The site on this Campylobacter cupin domain protein mixes charged, polar and nonpolar side chains across strands and loops, so a binder has to cover greasy surface without stranding the charges beside it. The binder here is a nanobody, numbered sequentially along its chain, as is the target. All structures and binding outcomes below come from computation, not measurement.

Target sequence: MILAQIHLNFTPYSLCAAKINEKGVKMKKRIYHVSEVAKGGEKAIKTVFCETDATSCAVWVVRAGQEVAAHAHTTSDDVWVCLQGEGVFYLAKKTDELLDNGKQVKFKSERSCRYEQISVKKGDVVVSAKGECHGMKNTGKEDFIFISVIAPLPADYVALG

Starting nanobody: QVQLVETGGGLVQAGGSLRLSCAASGSTFRIKFMGWFRQAPGKEREFVATIYRKSGITYYADSVKGRFTISRDNGKNMVYLQMHSLKPEDTAIYYCAARERSTGNIGEDYDYWGQGTQVTVSS

This is the structural model for those sequences.
């Protein structure tokens, strides 16, 4: 499998470990194998496997019945690429009354997040713009695994559910 | 290993100003946020302000917004907290803290902490 060969180009850990090329310049790790960075647990787990100056790349593992609670990022988009499984995505409008520049929000946001539940599955790409409430629940039998790319950095976290 | 050392604390009258400084040393290349927390006697430590080192974007607790300004000098691995219009309720030990994560709740998951500097605001 081509993916297995690409995976063997680096250490078995998905560390941002660099190698020195023939000119003595440290090289950044650029290729990641999802199966080696993904980690499940008693709750949905997000594993950040790479950051650039502008983006944070993570994999989520959401086991059957687990949930990524509704939340928003006030200044960042969050793009989810679904790699495995099926579930329902929480899609909502922006929570304009709850966003404040530089503020850790303590308003009663848990009551104002209204969302639709929309089926998602392997192959779907979900785009949540800055300030939009988003989350998901794994309603399937197998692990729901997706890549999350958040940009720009830094990204906050506003709990809404 | 990162070490953080605060300076600039002291006694000031209400309405006065102070500037706190924090020097970071050691393996600072992974630090994404540097910020300030405070703890008054008998209370839990609370978030005050933080700055994202790369872009300089800042975040403040509501209680200090408009009165405190956080800034940084990446070349010197320094972060500063300029405090104006100080009130007796600002009296606390102020801690510098550093965080390696670029995402998540702004007031959580700080990895490194200084020993603190006392700020006392007399009425």
């Amino acid at each position: 499998m081509i993916l297995a060969q690409i995976h063997l180009n680096f250490t078995p850990y998905s560390l941002c470990a660099a190698k020195i090329n023939e000119k003595g310049v440290k090289m950044k790790k650029r290729i990641y194998h999802v199966s080696e960075v993904a980690k499940g647990g008693e709750k949905a787990i997000k594993t950040v496997f790479c950051e650039t100056d502008a983006t944070s790349c993570a994999v989520w593992v959401v086991r059957a019945g687990q949930e990524v609670a509704a939340h928003a990022h006030t200044t960042s988009d969050d793009v989810w690429v679904c790699l495995q499984g099926e579930g329902v995505f929480y899609l909502a409008k922006k929570t304009d009354e709850l966003l404040d520049n530089g503020k850790q929000v303590k308003f009663k946001s848990e009551r104002s997040c209204r969302y639709e539940q929309i089926s998602v599955k392997k192959g779907d790409v979900v785009v949540s713009a800055k300030g939009e409430c988003h989350g998901m629940k794994n309603t399937g039998k197998e692990d729901f695994i997706f890549i999350s790319v958040i940009a720009p950095l830094p990204a906050d976290y506003v709990a809404l559910g | 290993q990162v070490q953080l050392v605060e300076t600039g604390g002291g006694l000031v009258q209400a309405g006065g100003s102070l500037r706190l400084s924090c020097a970071a040393s050691g393996s600072t290349f992974r630090i994404k946020f540097m910020g300030w927390f405070r703890q008054a006697p008998g209370k839990e430590r609370e978030f005050v302000a933080t700055i994202y080192r790369k872009s300089g974007i800042t975040y403040y607790a509501d209680s200090v917004k408009g009165r405190f300004t956080i800034s940084r000098d990446n070349g010197k691995n320094m972060v500063y907290l300029q405090m104006h219009s100080l009130k007796p309720e600002d009296t606390a030990i102020y801690y510098c803290a550093a965080r390696e994560r670029s995402t998540g709740n702004i007031g959580e998951d700080y990895d490194y902490w200084g020993q603190g500097t006392q700020v006392t605001v007399s009425s």

Every replacement is in the nanobody, and each variant is built on the best design so far, called the incumbent.

The first variant puts tyrosine in place of Arg101 and arginine in place of Ile106, both in CDR3. The starting design has no reliable pose, so neither old residue has assignable contacts. The pair raises predicted affinity and becomes the incumbent. Tyr101 lies against target Val48 and Glu51, and Arg106 against target Tyr157. A ring suits valine and arginine can stack on tyrosine, so either may help.

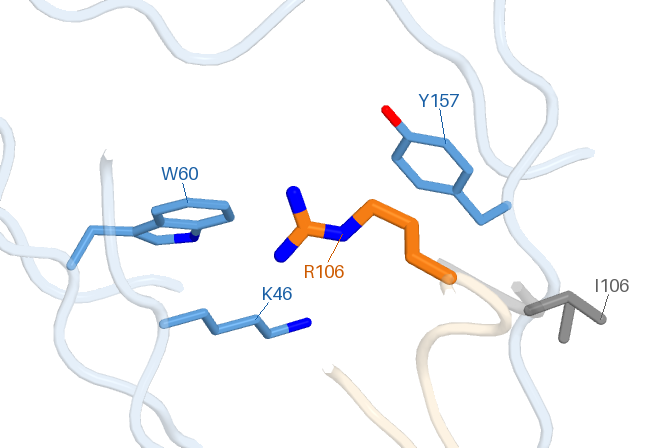
Arginine in place of Ile106 near target Lys46, Trp60 and Tyr157, with the old side chain gray, the new one orange and target residues blue. Throughout, dashed lines are the polar contacts of just the one model drawn; the discussion ignores those that don't recur across predictions.

Next, in CDR3, come glutamine in place of Thr103, which rests on target Ile150 and Ala155, and proline in place of Gly104, which grazes target Ala155 and Tyr157. Predicted recognition is far poorer, and no dependable pose remains. Glutamine may fit the nonpolar patch badly, or proline may distort the loop.

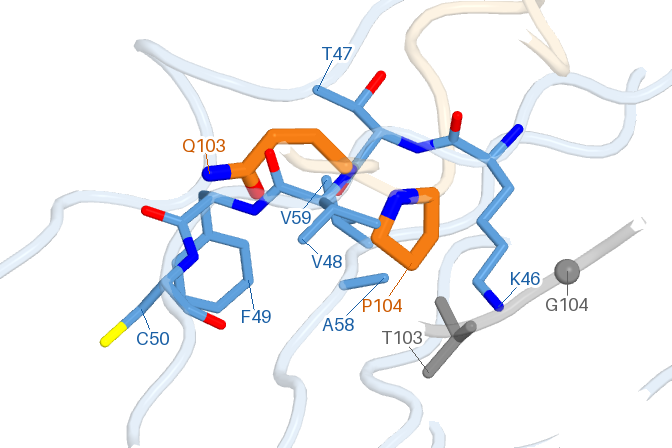
Glutamine in place of Thr103 and proline in place of Gly104, with target Lys46, Val48 and Phe49.

Two rings against target Pro154 change together, with tyrosine in place of Phe33 in CDR1 and serine in place of Tyr52 in CDR2. This mutant is expected to bind far less avidly than the incumbent, and its placement is uncertain. Aromatic faces pair well with proline, and serine presumably leaves it uncovered.

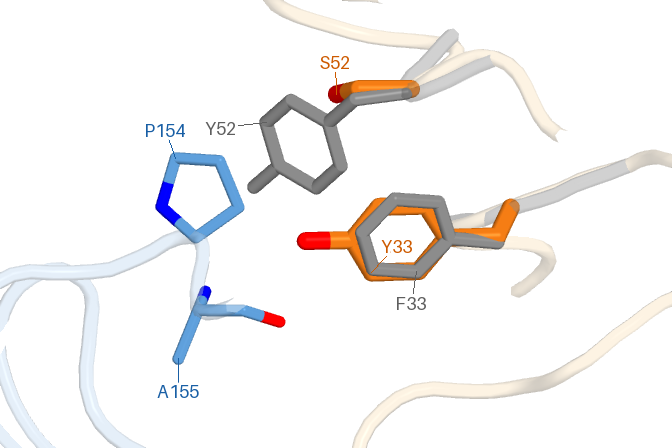
Tyrosine in place of Phe33 and serine in place of Tyr52, with target Pro154 and Ala155.

Another variant has isoleucine in place of Tyr52 and leucine in place of Ile57, both CDR2 contacts of target Pro154, plus tyrosine in place of Arg106, beside target Tyr157. Against the incumbent, this lowers predicted affinity sharply and leaves the pose unresolved. Nonpolar bulk alone seems insufficient, though any of the three could be responsible.

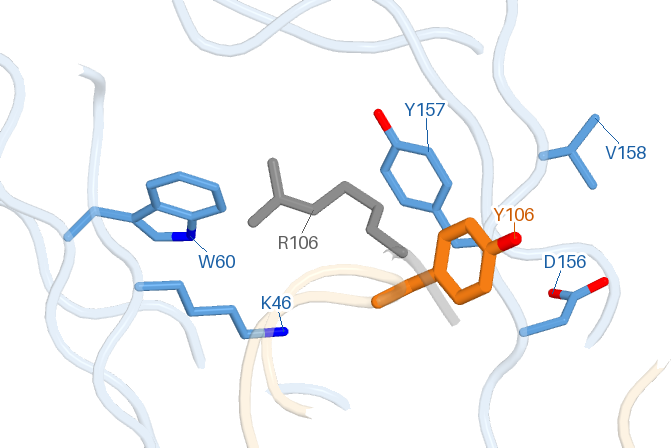
Tyrosine in place of Arg106, with target Lys46, Trp60 and Tyr157.

Tyrosine in place of Gly104, the light contact with target Ala155 and Tyr157, is tried alone. Modelled recognition is much poorer, with no trustworthy pose. In this background the loop may be unable to accommodate a large ring.

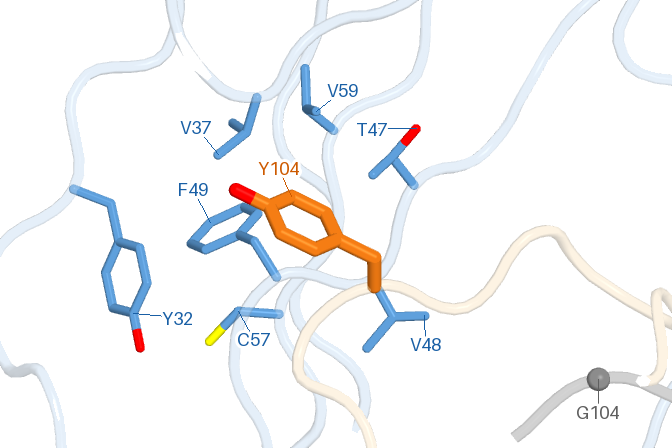
Tyrosine in place of Gly104, with target Thr47, Val48 and Phe49.

Serine in place of Tyr52, over target Pro154, is now paired with glycine in place of Tyr101, over target Val48 and Glu51. The mutant is predicted to bind much less avidly and finds no settled position. Removing both rings probably costs too much buried surface.

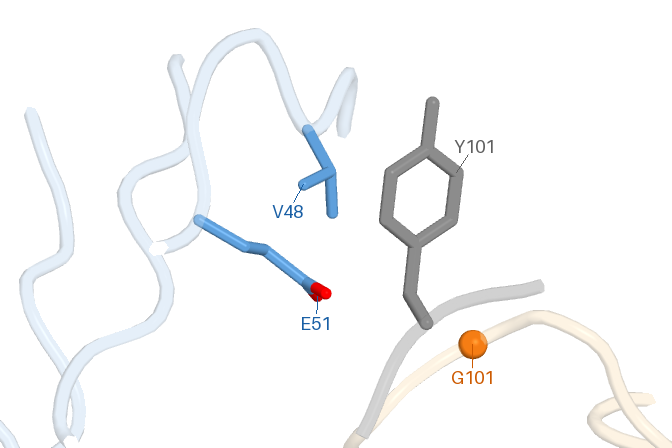
Glycine in place of Tyr101, with target Val48 and Glu51.

The next variant carries phenylalanine in place of Tyr59, a CDR2 residue against target Asp156, and glutamine in place of Arg106, against target Tyr157. Together they lower computed affinity. Phe59 touches target Pro154 and Asp156, while Gln106 hydrogen-bonds to the backbone of Tyr157. That bond may not repay the loss of arginine's packing or tyrosine's hydroxyl.

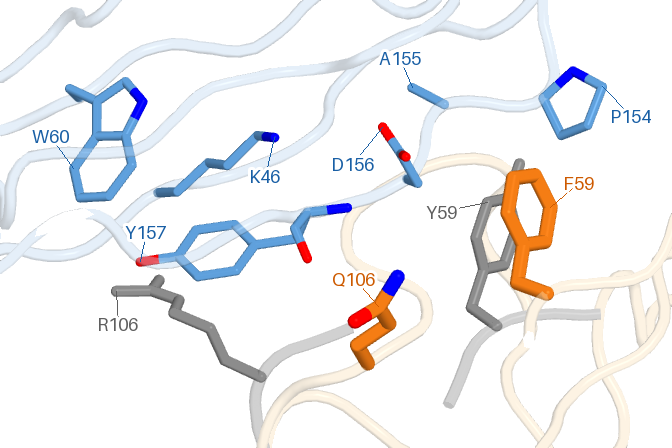
Phenylalanine in place of Tyr59 and glutamine in place of Arg106, with target Pro154, Asp156 and Tyr157.

Asparagine in place of Phe33 changes a single contact with target Pro154. Predicted recognition is far poorer, and the pose becomes unreliable. This incumbent appears to depend on the phenyl ring, perhaps to cover the proline.

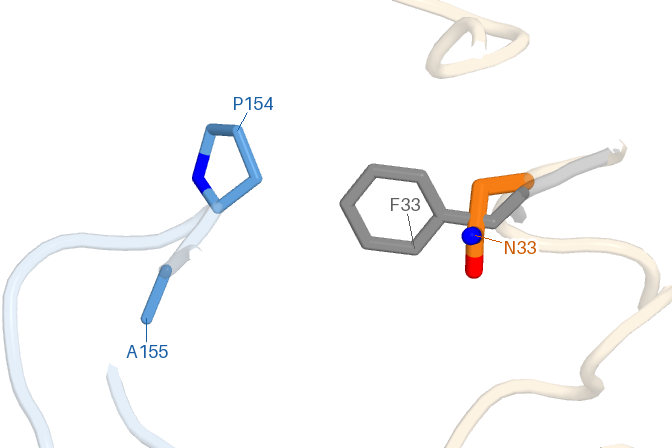
Asparagine in place of Phe33, with target Pro154 and Ala155.

Threonine in place of Tyr52 and valine in place of Tyr59 alter the CDR2 contacts with target Pro154 and Asp156, respectively. The mutant is expected to bind far less avidly, and no clear pose emerges. Short, branched side chains probably cannot reach as the rings do.

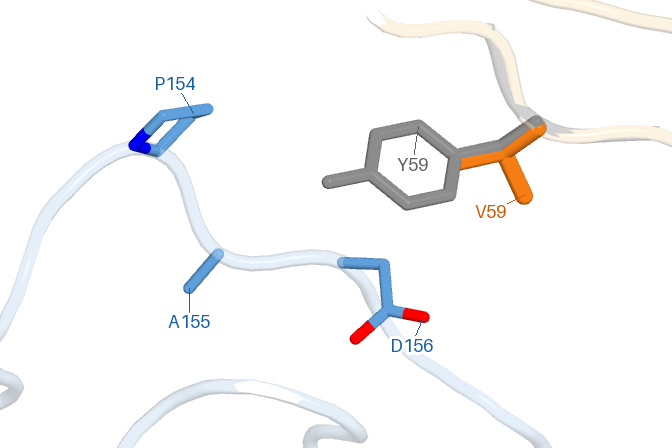
Valine in place of Tyr59, with target Pro154, Ala155 and Asp156.

In CDR1, Lys32 forms a salt bridge with target Glu51. One variant puts glutamate in place of Lys32, histidine in place of Phe33 (against target Pro154) and phenylalanine in place of Tyr101 (against target Val48 and Glu51). This lowers predicted affinity steeply, leaving no credible pose. Repulsion between the two glutamates is a plausible cause, but it is not tested separately.

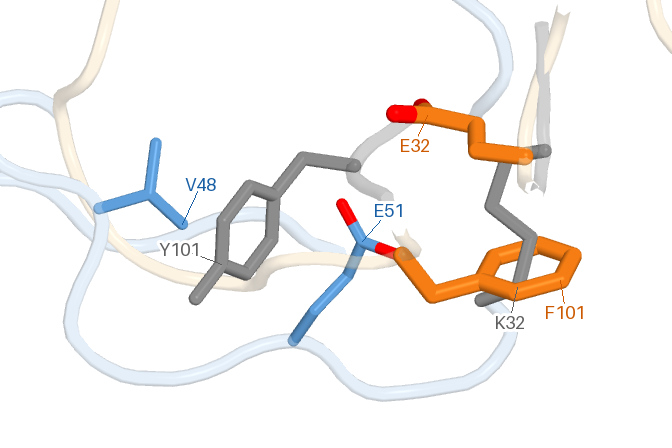
Phenylalanine in place of Tyr101 and glutamate in place of Lys32, with target Val48 and Glu51.

Alanine in place of Gly107 changes a CDR3 position with no persistent target contact. Predicted recognition is better, and the variant becomes the incumbent. Ala107 makes no lasting contact either, but binder Tyr59 gains hydrogen bonds to target Thr75 and the backbone of Pro154. The effect looks indirect, possibly a stiffening of CDR3.

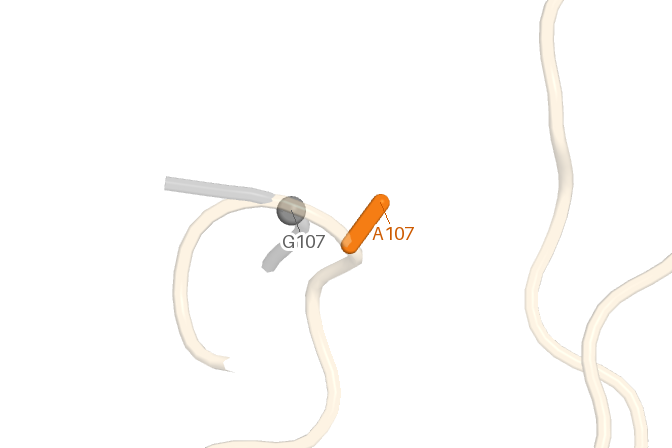
Alanine in place of Gly107, with no target residue close enough to draw.

Histidine in place of Tyr52, on target Pro154, comes with phenylalanine in place of Tyr59, which holds those two hydrogen bonds and touches target Asp156. The mutant is predicted to bind more avidly, and both replacements are kept. His52 still meets Pro154, and Phe59 lies along target Pro154, Ala155 and Asp156 without the hydrogen bonds. Binder Ser102 gains contact with Pro154, while Thr103 loses Ala155. Unlike the other replacements tried at 52, histidine keeps a flat ring, which may let the loops repack without exposing the proline.

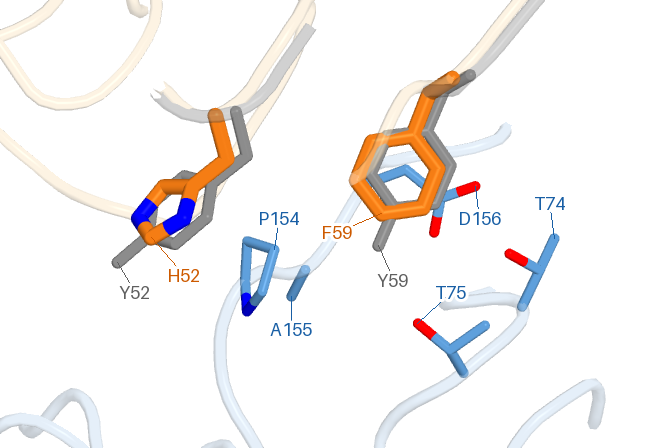
Phenylalanine in place of Tyr59 and histidine in place of Tyr52, with target Thr75, Pro154 and Asp156.

Then come threonine in place of Ser55, a CDR2 residue brushing target Pro154, and tyrosine in place of Gly104, which now shares a backbone hydrogen bond with target Ala155. The pair lowers modelled affinity greatly, and the pose is no longer dependable. The ring may again disturb CDR3, though threonine could contribute.

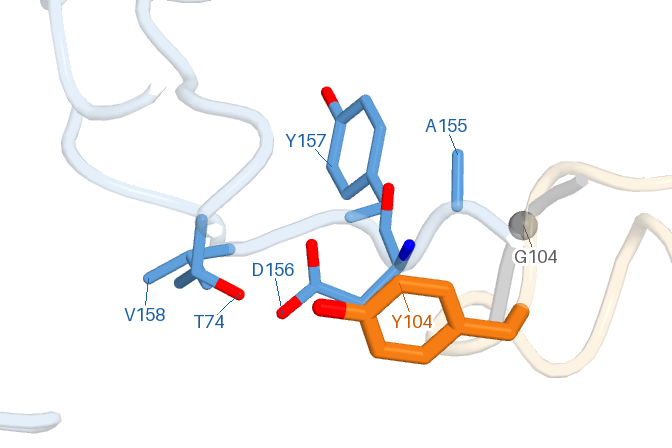
Tyrosine in place of Gly104, with target Ala155, Asp156 and Tyr157.

A further variant combines asparagine in place of Phe33 (on target Pro154), tyrosine in place of Phe59 (along target Pro154 to Asp156) and tyrosine in place of Gly104 (backbone-bonded to target Ala155). Predicted recognition is better, making this the incumbent. Tyr104 hydrogen-bonds to target Lys46 and nestles among Lys46, His73, Ile150, Ala155, Asp156 and Tyr157. Tyr59 regains its bonds to target Thr75 and the Pro154 backbone. Asn33 only skims Pro154, and binder Asn105 stops packing against target Tyr157. Asn33 and Tyr104 each fared badly alone in an earlier background, so context evidently matters. Perhaps the smaller residue at 33 lets CDR3 seat its new ring, but the contacts do not establish this.

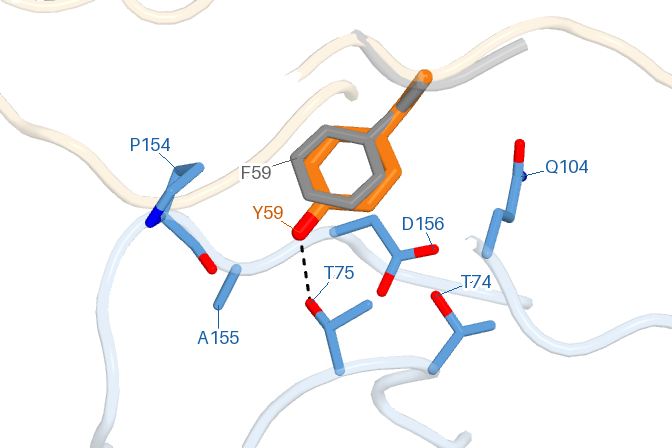
Tyrosine in place of Phe59, with target Thr75, Pro154 and Asp156.

Arginine in place of Tyr59 and glutamate in place of Tyr104 change the rings bonded to target Thr75 and Lys46, respectively. The mutant is expected to bind far less avidly, with no convincing pose. Although target Asp156 and Lys46 offer opposite charges nearby, ion pairs apparently cannot substitute for the rings' broad packing.

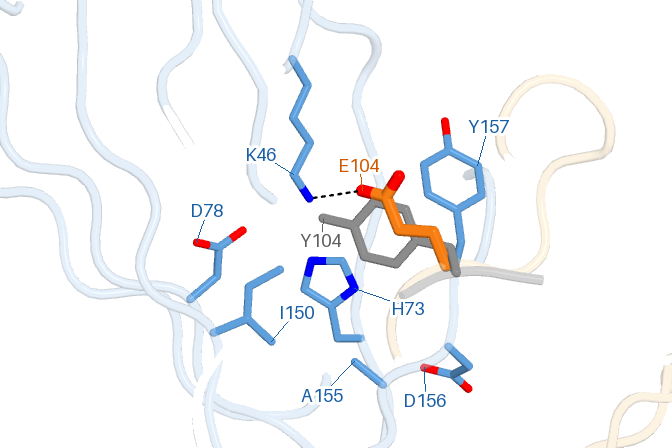
Glutamate in place of Tyr104, with target Lys46, His73 and Asp78.

The best design overall carries Asn33, His52, Tyr101, Tyr104, Arg106 and Ala107, with the original Tyr59 restored. It has a confidently modelled interface and is predicted to bind far better than the start.

Final nanobody: QVQLVETGGGLVQAGGSLRLSCAASGSTFRIKNMGWFRQAPGKEREFVATIHRKSGITYYADSVKGRFTISRDNGKNMVYLQMHSLKPEDTAIYYCAAREYSTYNRAEDYDYWGQGTQVTVSS

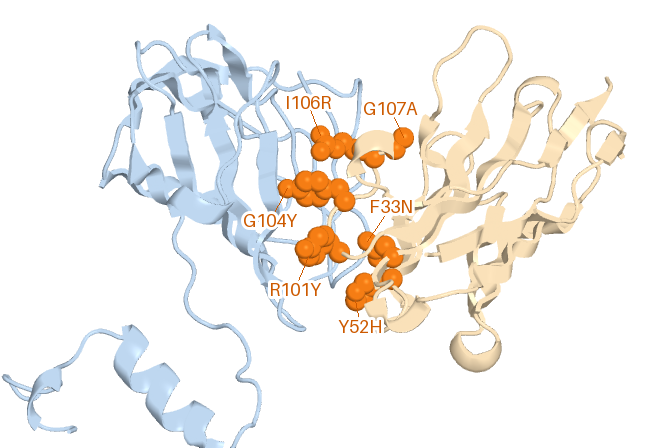
The final complex, with the target pale blue, the nanobody pale orange and side chains that differ from the start as orange spheres.

The predictions favor a binder that wraps the target loop from Pro154 to Tyr157. Pro154 is covered by a ring at binder position 52, Ile57 and an aromatic at 59, where tyrosine also bonds to target Thr75. In CDR3, they favor tyrosine at 101 over target Val48, compact Thr103 against Ile150, Arg106 against Tyr157 and alanine at 107. Binder Ser102 and Asn105 add hydrogen bonds to the target backbone, and Tyr104 reaches target Lys46, though it is favored only in the company of Asn33, His52, Tyr59 and Ala107. Salt bridges join binder Lys32, Lys54 and framework Asp62 to target Glu51, Asp53 and Arg111, respectively.

Judging mostly from combined replacements, the predictions disfavor non-aromatic residues at 52 and 59, glycine at 101, proline or glutamate at 104, and an acid facing target Glu51. They also caution against introducing Asn33 or Tyr104 alone.